# Editing a minibinder against a Stenotrophomonas DUF4468 protein

The target is a DUF4468 domain-containing protein from Stenotrophomonas.

Target sequence: MKNRITHVAVMSLVLTAVVPGQVVAQQQRSYDRFKDRTSYEAKVELSELSKTSRGVSVSVRSVVDGDRAVTKSDSFTVSAILTFNMSYDVRCAGTSFDMLVDGKAVSLPSDMPAFNRYEYAILSFGKKMTLAEVGAFTGAKRIEVRVCDTEYSLDDEQRAALRDLVKGAQVGSPTGG

Starting minibinder: MEIELPPMPEGFSPEDQEALRELQEFIQEQAKKRTDKDEFIEIQFDYEEIFLIIVEHRRRRKQ

In silico complex, binder last:
């Protein structure tokens, strides 16, 4: 599926398998006519899960009733998922998800109990934001993330992807262009 | 409310299929605890992302 698809009728909301080399083109708009509901979502991967590294992703999403754009009265959710091998990273199991957004502290609260099965620990975090709040978050020049003992920074393309989704959602598009 | 489940991916061993089934059960239990529509919708998105993470990780593992 390419970002050059010009209409929504054939664009599906595809939660596709992530391919090696993680791409920022996971910005999506989807209208579900059975539920009369539109979703806008961008996801960036800060680190890919491996034996020696944690999987860390951040998403920005808005879900609205109707086939429409997001307005000032609608909200976004900023969410994050942390995945790690529990046998290797047992001390990370109780971590918080902390950010510095242009130097200002923001934490995402845990939104459900950890899933700990097989070799994984999976932690989920989320915070509901107004349009103004998510605009300030995605418009930041520097977004730093700390989980457990590891720090990450969103690069320019990742920040642009989140910002473009917020702009596009306000005009009914998965991106600002 | 019940989570919409993607189909079981092909090529997974019985152990891998059971792991995904346990994830599905876990997420369904989290969804059942929610009465707020917005919270339920967020759980659906969380499940779909977690499902993809596990599927992709299992595909990359070599036996």
């Amino acid at each position: 599926m390419k970002n050059r698809i010009t209409h929504v009728a054939v664009m599906s909301l595809v939660l596709t398998a992530v391919v090696p080399g993680q791409v920022v083109a996971q910005q999506q708009r989807s209208y579900d006519r059975f539920k009369d509901r539109t979703s806008y979502e961008a996801k960036v991967e800060l680190s890919e899960l491996s034996k020696t590294s944690r999987g860390v992703s951040v998403s920005v999403r808005s879900v609205v009733d109707g086939d429409r754009a997001v307005t000032k009265s609608d909200s976004f959710t900023v969410s994050a998922i942390l995945t790690f091998n529990m046998s290797y990273d047992v001390r990370c199991a109780g971590t918080s998800f902390d950010m510095l957004v242009d130097g200002k502290a923001v934490s995402l609260p845990s939104d459900m109990p950890a899933f700990n099965r097989y070799e994984y620990a999976i932690l989920s975090f989320g915070k509901k934001m107004t349009l103004a709040e998510v605009g300030a978050f995605t418009g930041a020049k520097r977004i730093e993330v700390r989980v457990c003992d590891t720090e990450y920074s969103l690069d320019d393309e990742q920040r642009a992807a989140l910002r473009d989704l917020v702009k596009g959602a306000q005009v009914g598009s998965p991106t600002g262009g | 409310m019940e989570i919409e489940l993607p189909p079981m991916p092909e090529g997974f061993s019985p152990e891998d299929q059971e792991a995904l089934r346990e994830l599905q059960e876990f997420i369904q239990e989290q969804a059942k605890k929610r009465t707020d529509k917005d919270e339920f919708i967020e759980i659906q998105f969380d499940y779909e992302e977690i499902f993809l993470i596990i599927v992709e990780h299992r595909r990359r593992r070599k036996q």

All structures and binding effects here come from computation, not measurement.

## Step 1: E18→D and H57→F

Computed against the starting design, E18→D with H57→F is negative for binding. Binder E18 only grazes target Y118, whereas H57, on helix 2, rests against target L49 and Y120 and hydrogen-bonds to the latter. Phenylalanine cannot make that bond, a plausible cost, but the variant has no reliable placement to inspect.

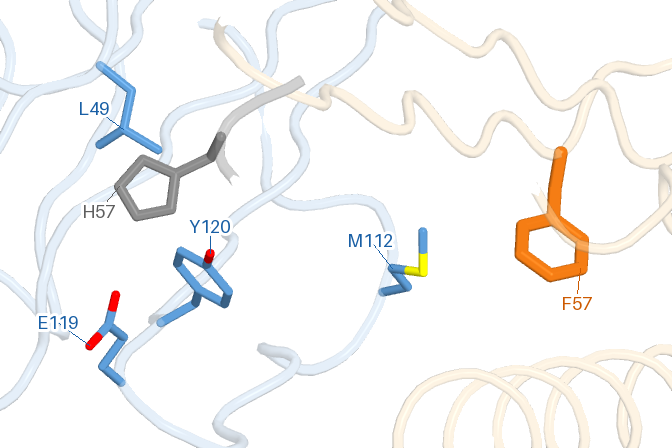
H57→F overlaid on the earlier pose near target L49 and Y120, with the old side chain gray, the new one orange and target residues blue. Each close-up shows one of several predicted models, with close polar atoms joined by dashes; the description keeps to bonds found in a majority of the models.

## Step 2: E18→Q and E22→M

The predicted outcome of E18→Q with E22→M is a loss. On helix 1, binder E22 forms a salt bridge with target R117 and a hydrogen bond to Y118. Methionine gives up that polar chemistry, although an uncertain pose and the accompanying edit leave the cause open.

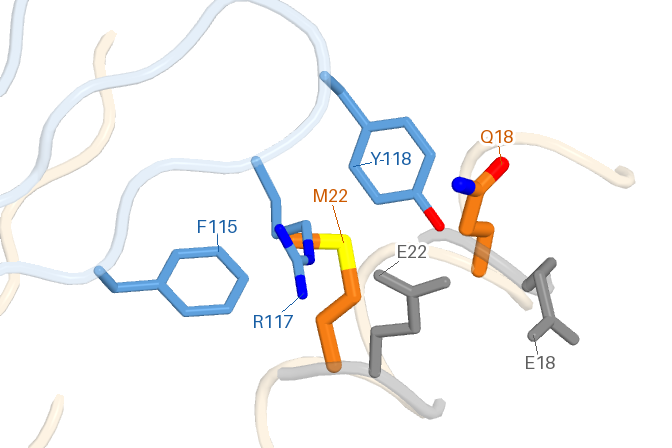
E18→Q and E22→M overlaid on the earlier pose near target R117 and Y118.

## Step 3: I50→Y

Checked in silico, I50→Y looks like a downgrade. Binder I50 sits against the target's strand residues I81 and I122. No convincing complex emerges, and I suspect tyrosine is too bulky for this hydrophobic spot.

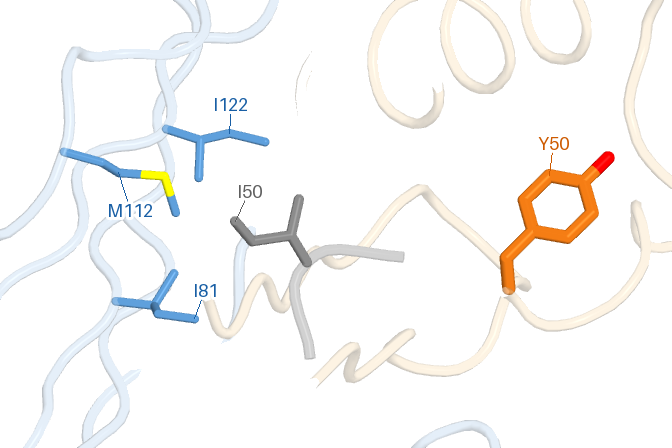
I50→Y overlaid on the earlier pose near target I81 and I122.

## Step 4: E48→S

Against the current lead, still the starting design, E48→S computes as negative for binding. Binder E48 has no persistent target partner and the variant's placement is uncertain, so contacts offer no explanation.

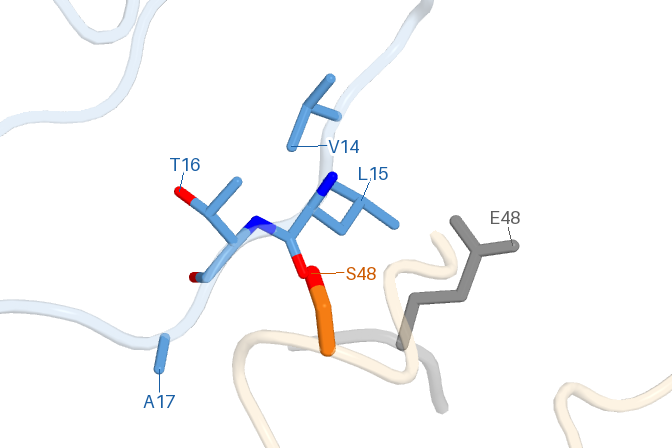
E48→S overlaid on the earlier pose, with target V14, L15, T16 and A17.

## Step 5: I50→V and R58→F

For engagement of the target, I50→V with R58→F is a predicted loss. Valine trims the side chain facing target I81 and I122, while phenylalanine removes a charge that only brushes target Y118 and Y120. The pose is unreliable, and either edit could be responsible.

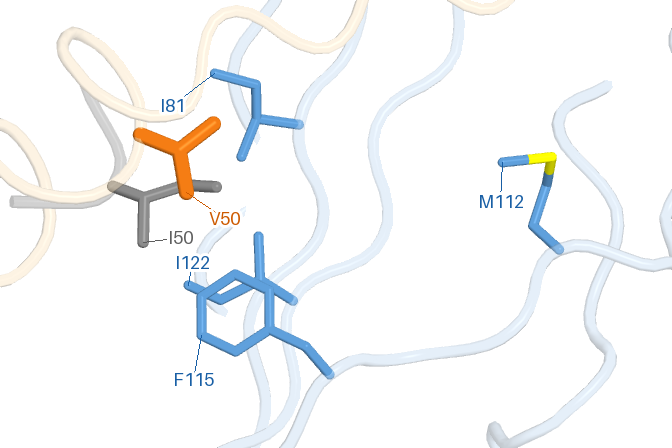
I50→V with target I81, M112, F115 and I122.

## Step 6: H57→I

In silico, H57→I looks like a downgrade, with no dependable binding mode. Isoleucine offers neither a flat ring nor a hydrogen bond to target Y120. Since this edit comes alone, it suggests that hydrophobicity is not enough here.

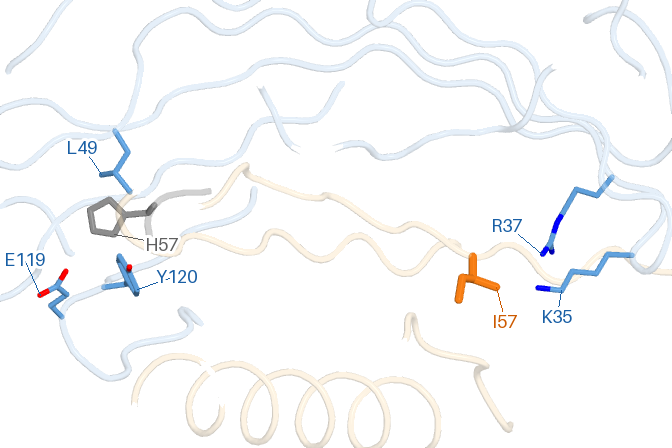
H57→I overlaid on the earlier pose, with target L49 and Y120.

## Step 7: E18→S and E56→Q

Computed against the current lead, E18→S with E56→Q is negative for binding. These binder glutamates make only glancing contact, with target Y118 and V18 respectively. The variant cannot be placed with confidence, and such marginal contacts do not explain why.

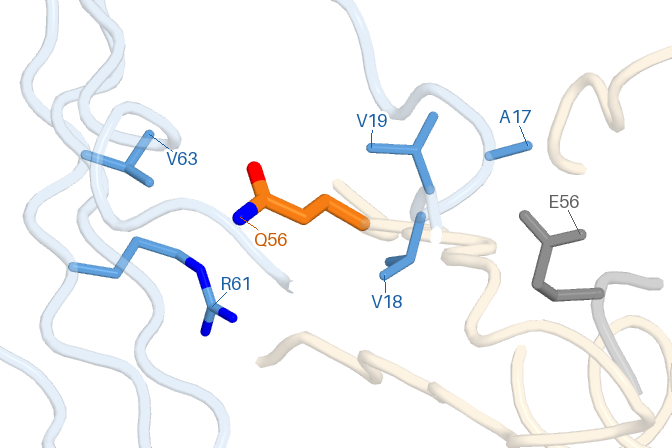
E56→Q overlaid on the earlier pose near target V18.

## Step 8: E22→H and E42→K

The modelled outcome of E22→H with E42→K is a loss. Binder E22 pairs with target R117, while E42 pairs with target R61 and hydrogen-bonds to T77. Removing both acids and putting lysine beside an arginine could be costly, but no trustworthy pose confirms this.

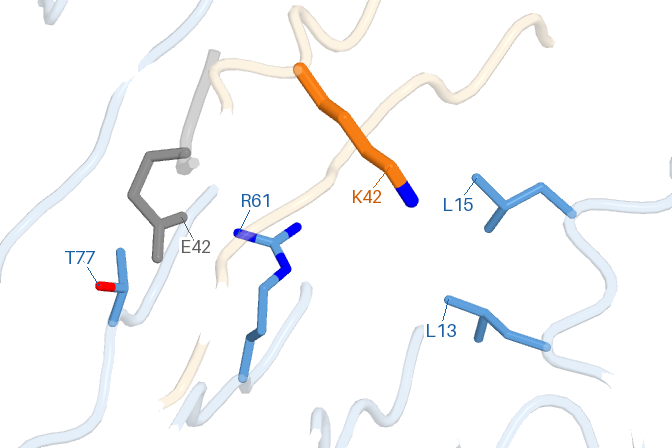
E42→K overlaid on the earlier pose near target R61 and T77.

## Step 9: I41→K

Checked in silico, I41→K looks like a large upgrade and becomes the current lead. Like isoleucine, lysine lies against target R37 and V63, but its amine also forms a salt bridge with D65. A hydrocarbon stem with a charged tip seems to suit this site.

The pose shifts too, so the bridge may not be the whole explanation. Binder E42 gains a backbone hydrogen bond with target R61 and I43 meets target D111, while binder I27 and Q30 leave target M112.

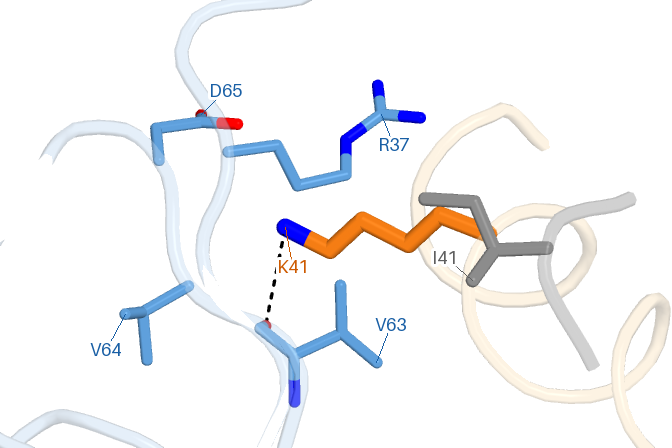
I41→K with target R37, V63 and D65.

## Step 10: K41→E and H57→N

Relative to the current lead, K41→E with H57→N computes as negative for binding. The glutamate bridges to target R37 but loses V63 and D65. The asparagine keeps the hydrogen bond to target Y120, without histidine's packing against it. Either loss may matter.

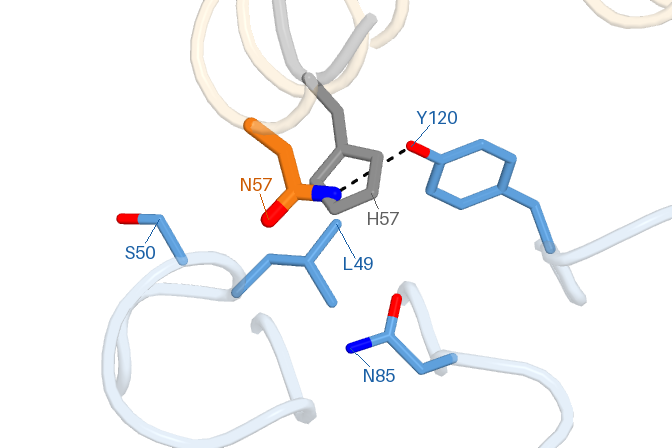
H57→N with target L49, S50 and Y120.

## Step 11: E42→W and F45→R

The predicted outcome of E42→W with F45→R is an improvement, and both are carried forward. Tryptophan lies against target R61, giving up the glutamate's hydrogen bonds; indole rings generally suit arginine neighbors. Binder R45 trades phenylalanine's packing on target S39, R61 and V63 for a salt bridge with target E41, despite R61's nearby positive charge.

The binder moves again. Its E15, D16 and A19 gain contacts around target R117 and Y118, while K41 loses target R37, V63 and D65. Neither edit can be credited separately.

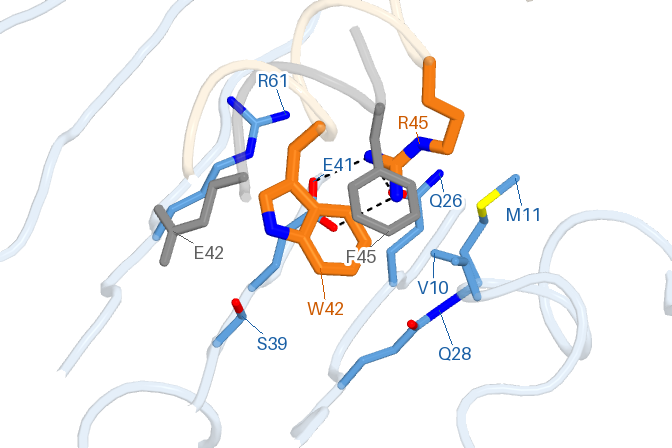
E42→W and F45→R with target S39, E41 and R61, the old binder overlaid on the new pose.

## Step 12: D38→Q and E39→S

In silico, D38→Q with E39→S looks like a wash, so the current lead stays. Glutamine loses the aspartate's salt bridge with target R37 and only skims V63, and serine loses a faint contact with target T77. Binder F51 newly meets target Y118, perhaps compensating.

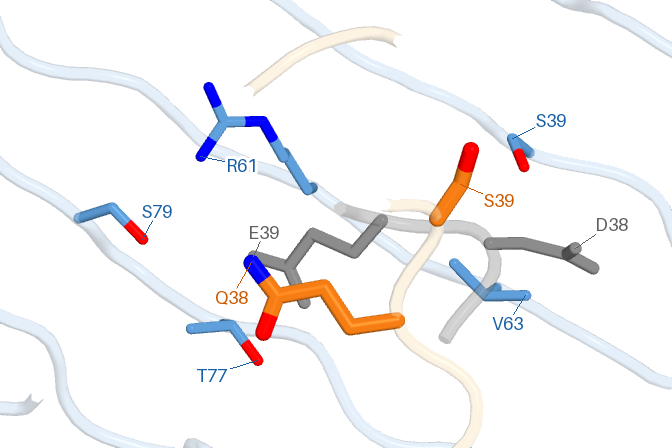
D38→Q and E39→S with target V63 and T77, the old binder overlaid on the new pose.

## Step 13: Y47→F and I50→A

Computed against the current lead, Y47→F with I50→A is positive for binding, and both are kept. Binder F47 retains tyrosine's contacts with target M112, F115, I122 and S124, so the hydroxyl appears dispensable on this largely nonpolar patch. Binder A50 keeps target I122 but releases T83.

Elsewhere, binder F26 reaches target A114, W42 reaches target T77, and D46 is no longer close to the like-charged target E41. Smaller side chains may let the helices settle better, though the two edits' contributions cannot be separated.

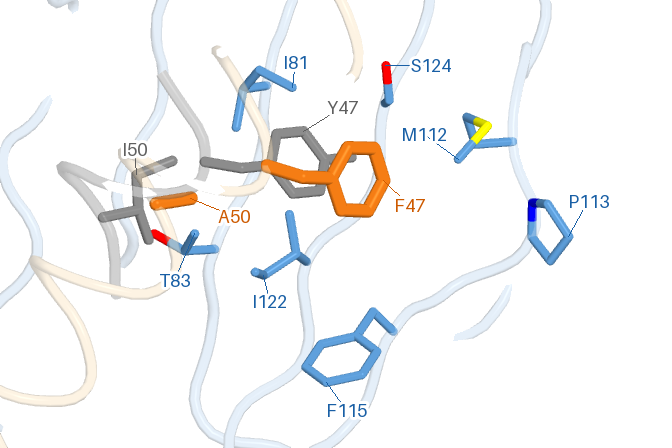
Y47→F and I50→A with target T83, M112, F115, I122 and S124.

## Step 14: K41→E

For target engagement, K41→E is a predicted loss, and lysine stays. Binder K41 now sits near the like-charged target K35, whereas glutamate forms salt bridges with both K35 and R37. Binder D46 also gains one with target K43. The contacts look favorable and do not explain the result.

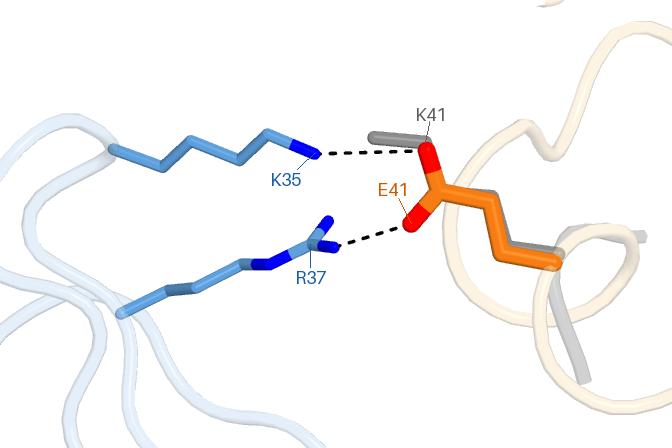
K41→E with target K35 and R37.

## Step 15: R34→H

Checked in silico, R34→H looks like a wash and is not kept. In the binder's connecting loop, R34 hydrogen-bonds to the backbone of target D111, which the shorter histidine hardly reaches. New links from binder D36 to target K128 and binder E39 to target T77 may offset that.

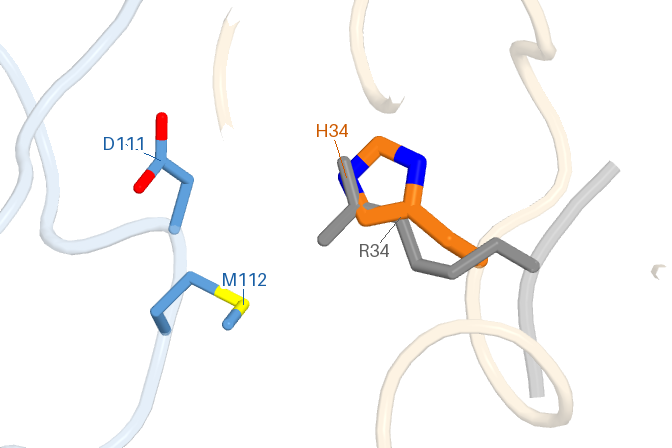
R34→H with target D111 and M112.

## Step 16: L20→F

Against the current lead, L20→F computes as positive for binding and is kept. Neither side chain at this helix 1 position touches the target consistently. Binder F51 gains target F115 while I54 loses target Y118, so the effect is probably indirect, perhaps through repacking within the binder.

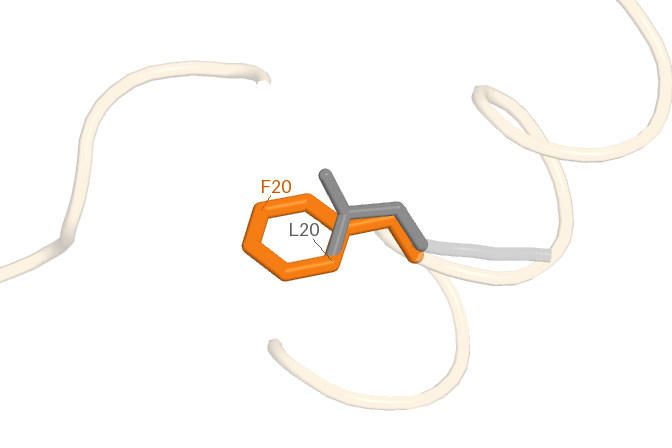
L20→F, with no target residue close enough to be drawn.

## The best design

The best design carries L20→F, I41→K, E42→W, F45→R, Y47→F and I50→A. It is predicted to bind far better than the start, with a confidently modelled interface.

Final sequence: MEIELPPMPEGFSPEDQEAFRELQEFIQEQAKKRTDKDEFKWIQRDFEEAFLIIVEHRRRRKQ

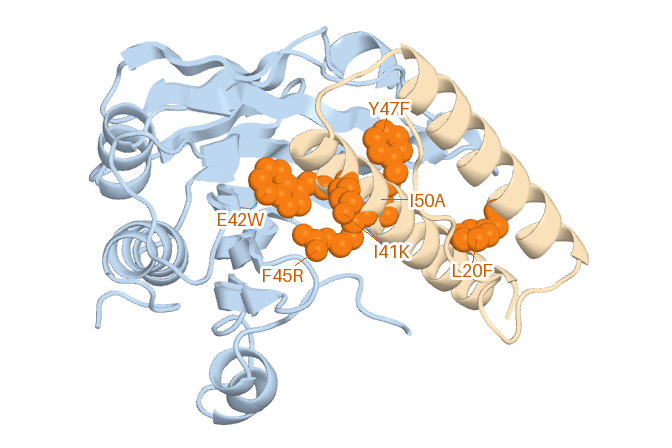
The final complex, with the target pale blue, the binder pale orange and side chains that differ from the start as orange spheres.

## What this target wants

The predictions favor a hydrophobic center over target M112, F115 and I122, supplied by binder L23, F26, F47, A50, F51 and I54. An aromatic ring at binder position 47 works well alongside a small residue at 50.

Around that center, they favor binder W42 across target R61, V63 and T77, together with R45 pairing with target E41. The best design also keeps the acids E22, D46 and E49 opposite target R117, R61 and K43, and H57 both packing and hydrogen-bonding at target Y120. Lysine is preferred at binder position 41 and phenylalanine at 20, although final contacts explain neither directly.

The predictions argue against glutamate at 41 and, in the starting design, tyrosine at 50, isoleucine at 57 and serine at 48. They also caution against judging an edit by salt bridges alone, since adding them can accompany weaker predicted binding.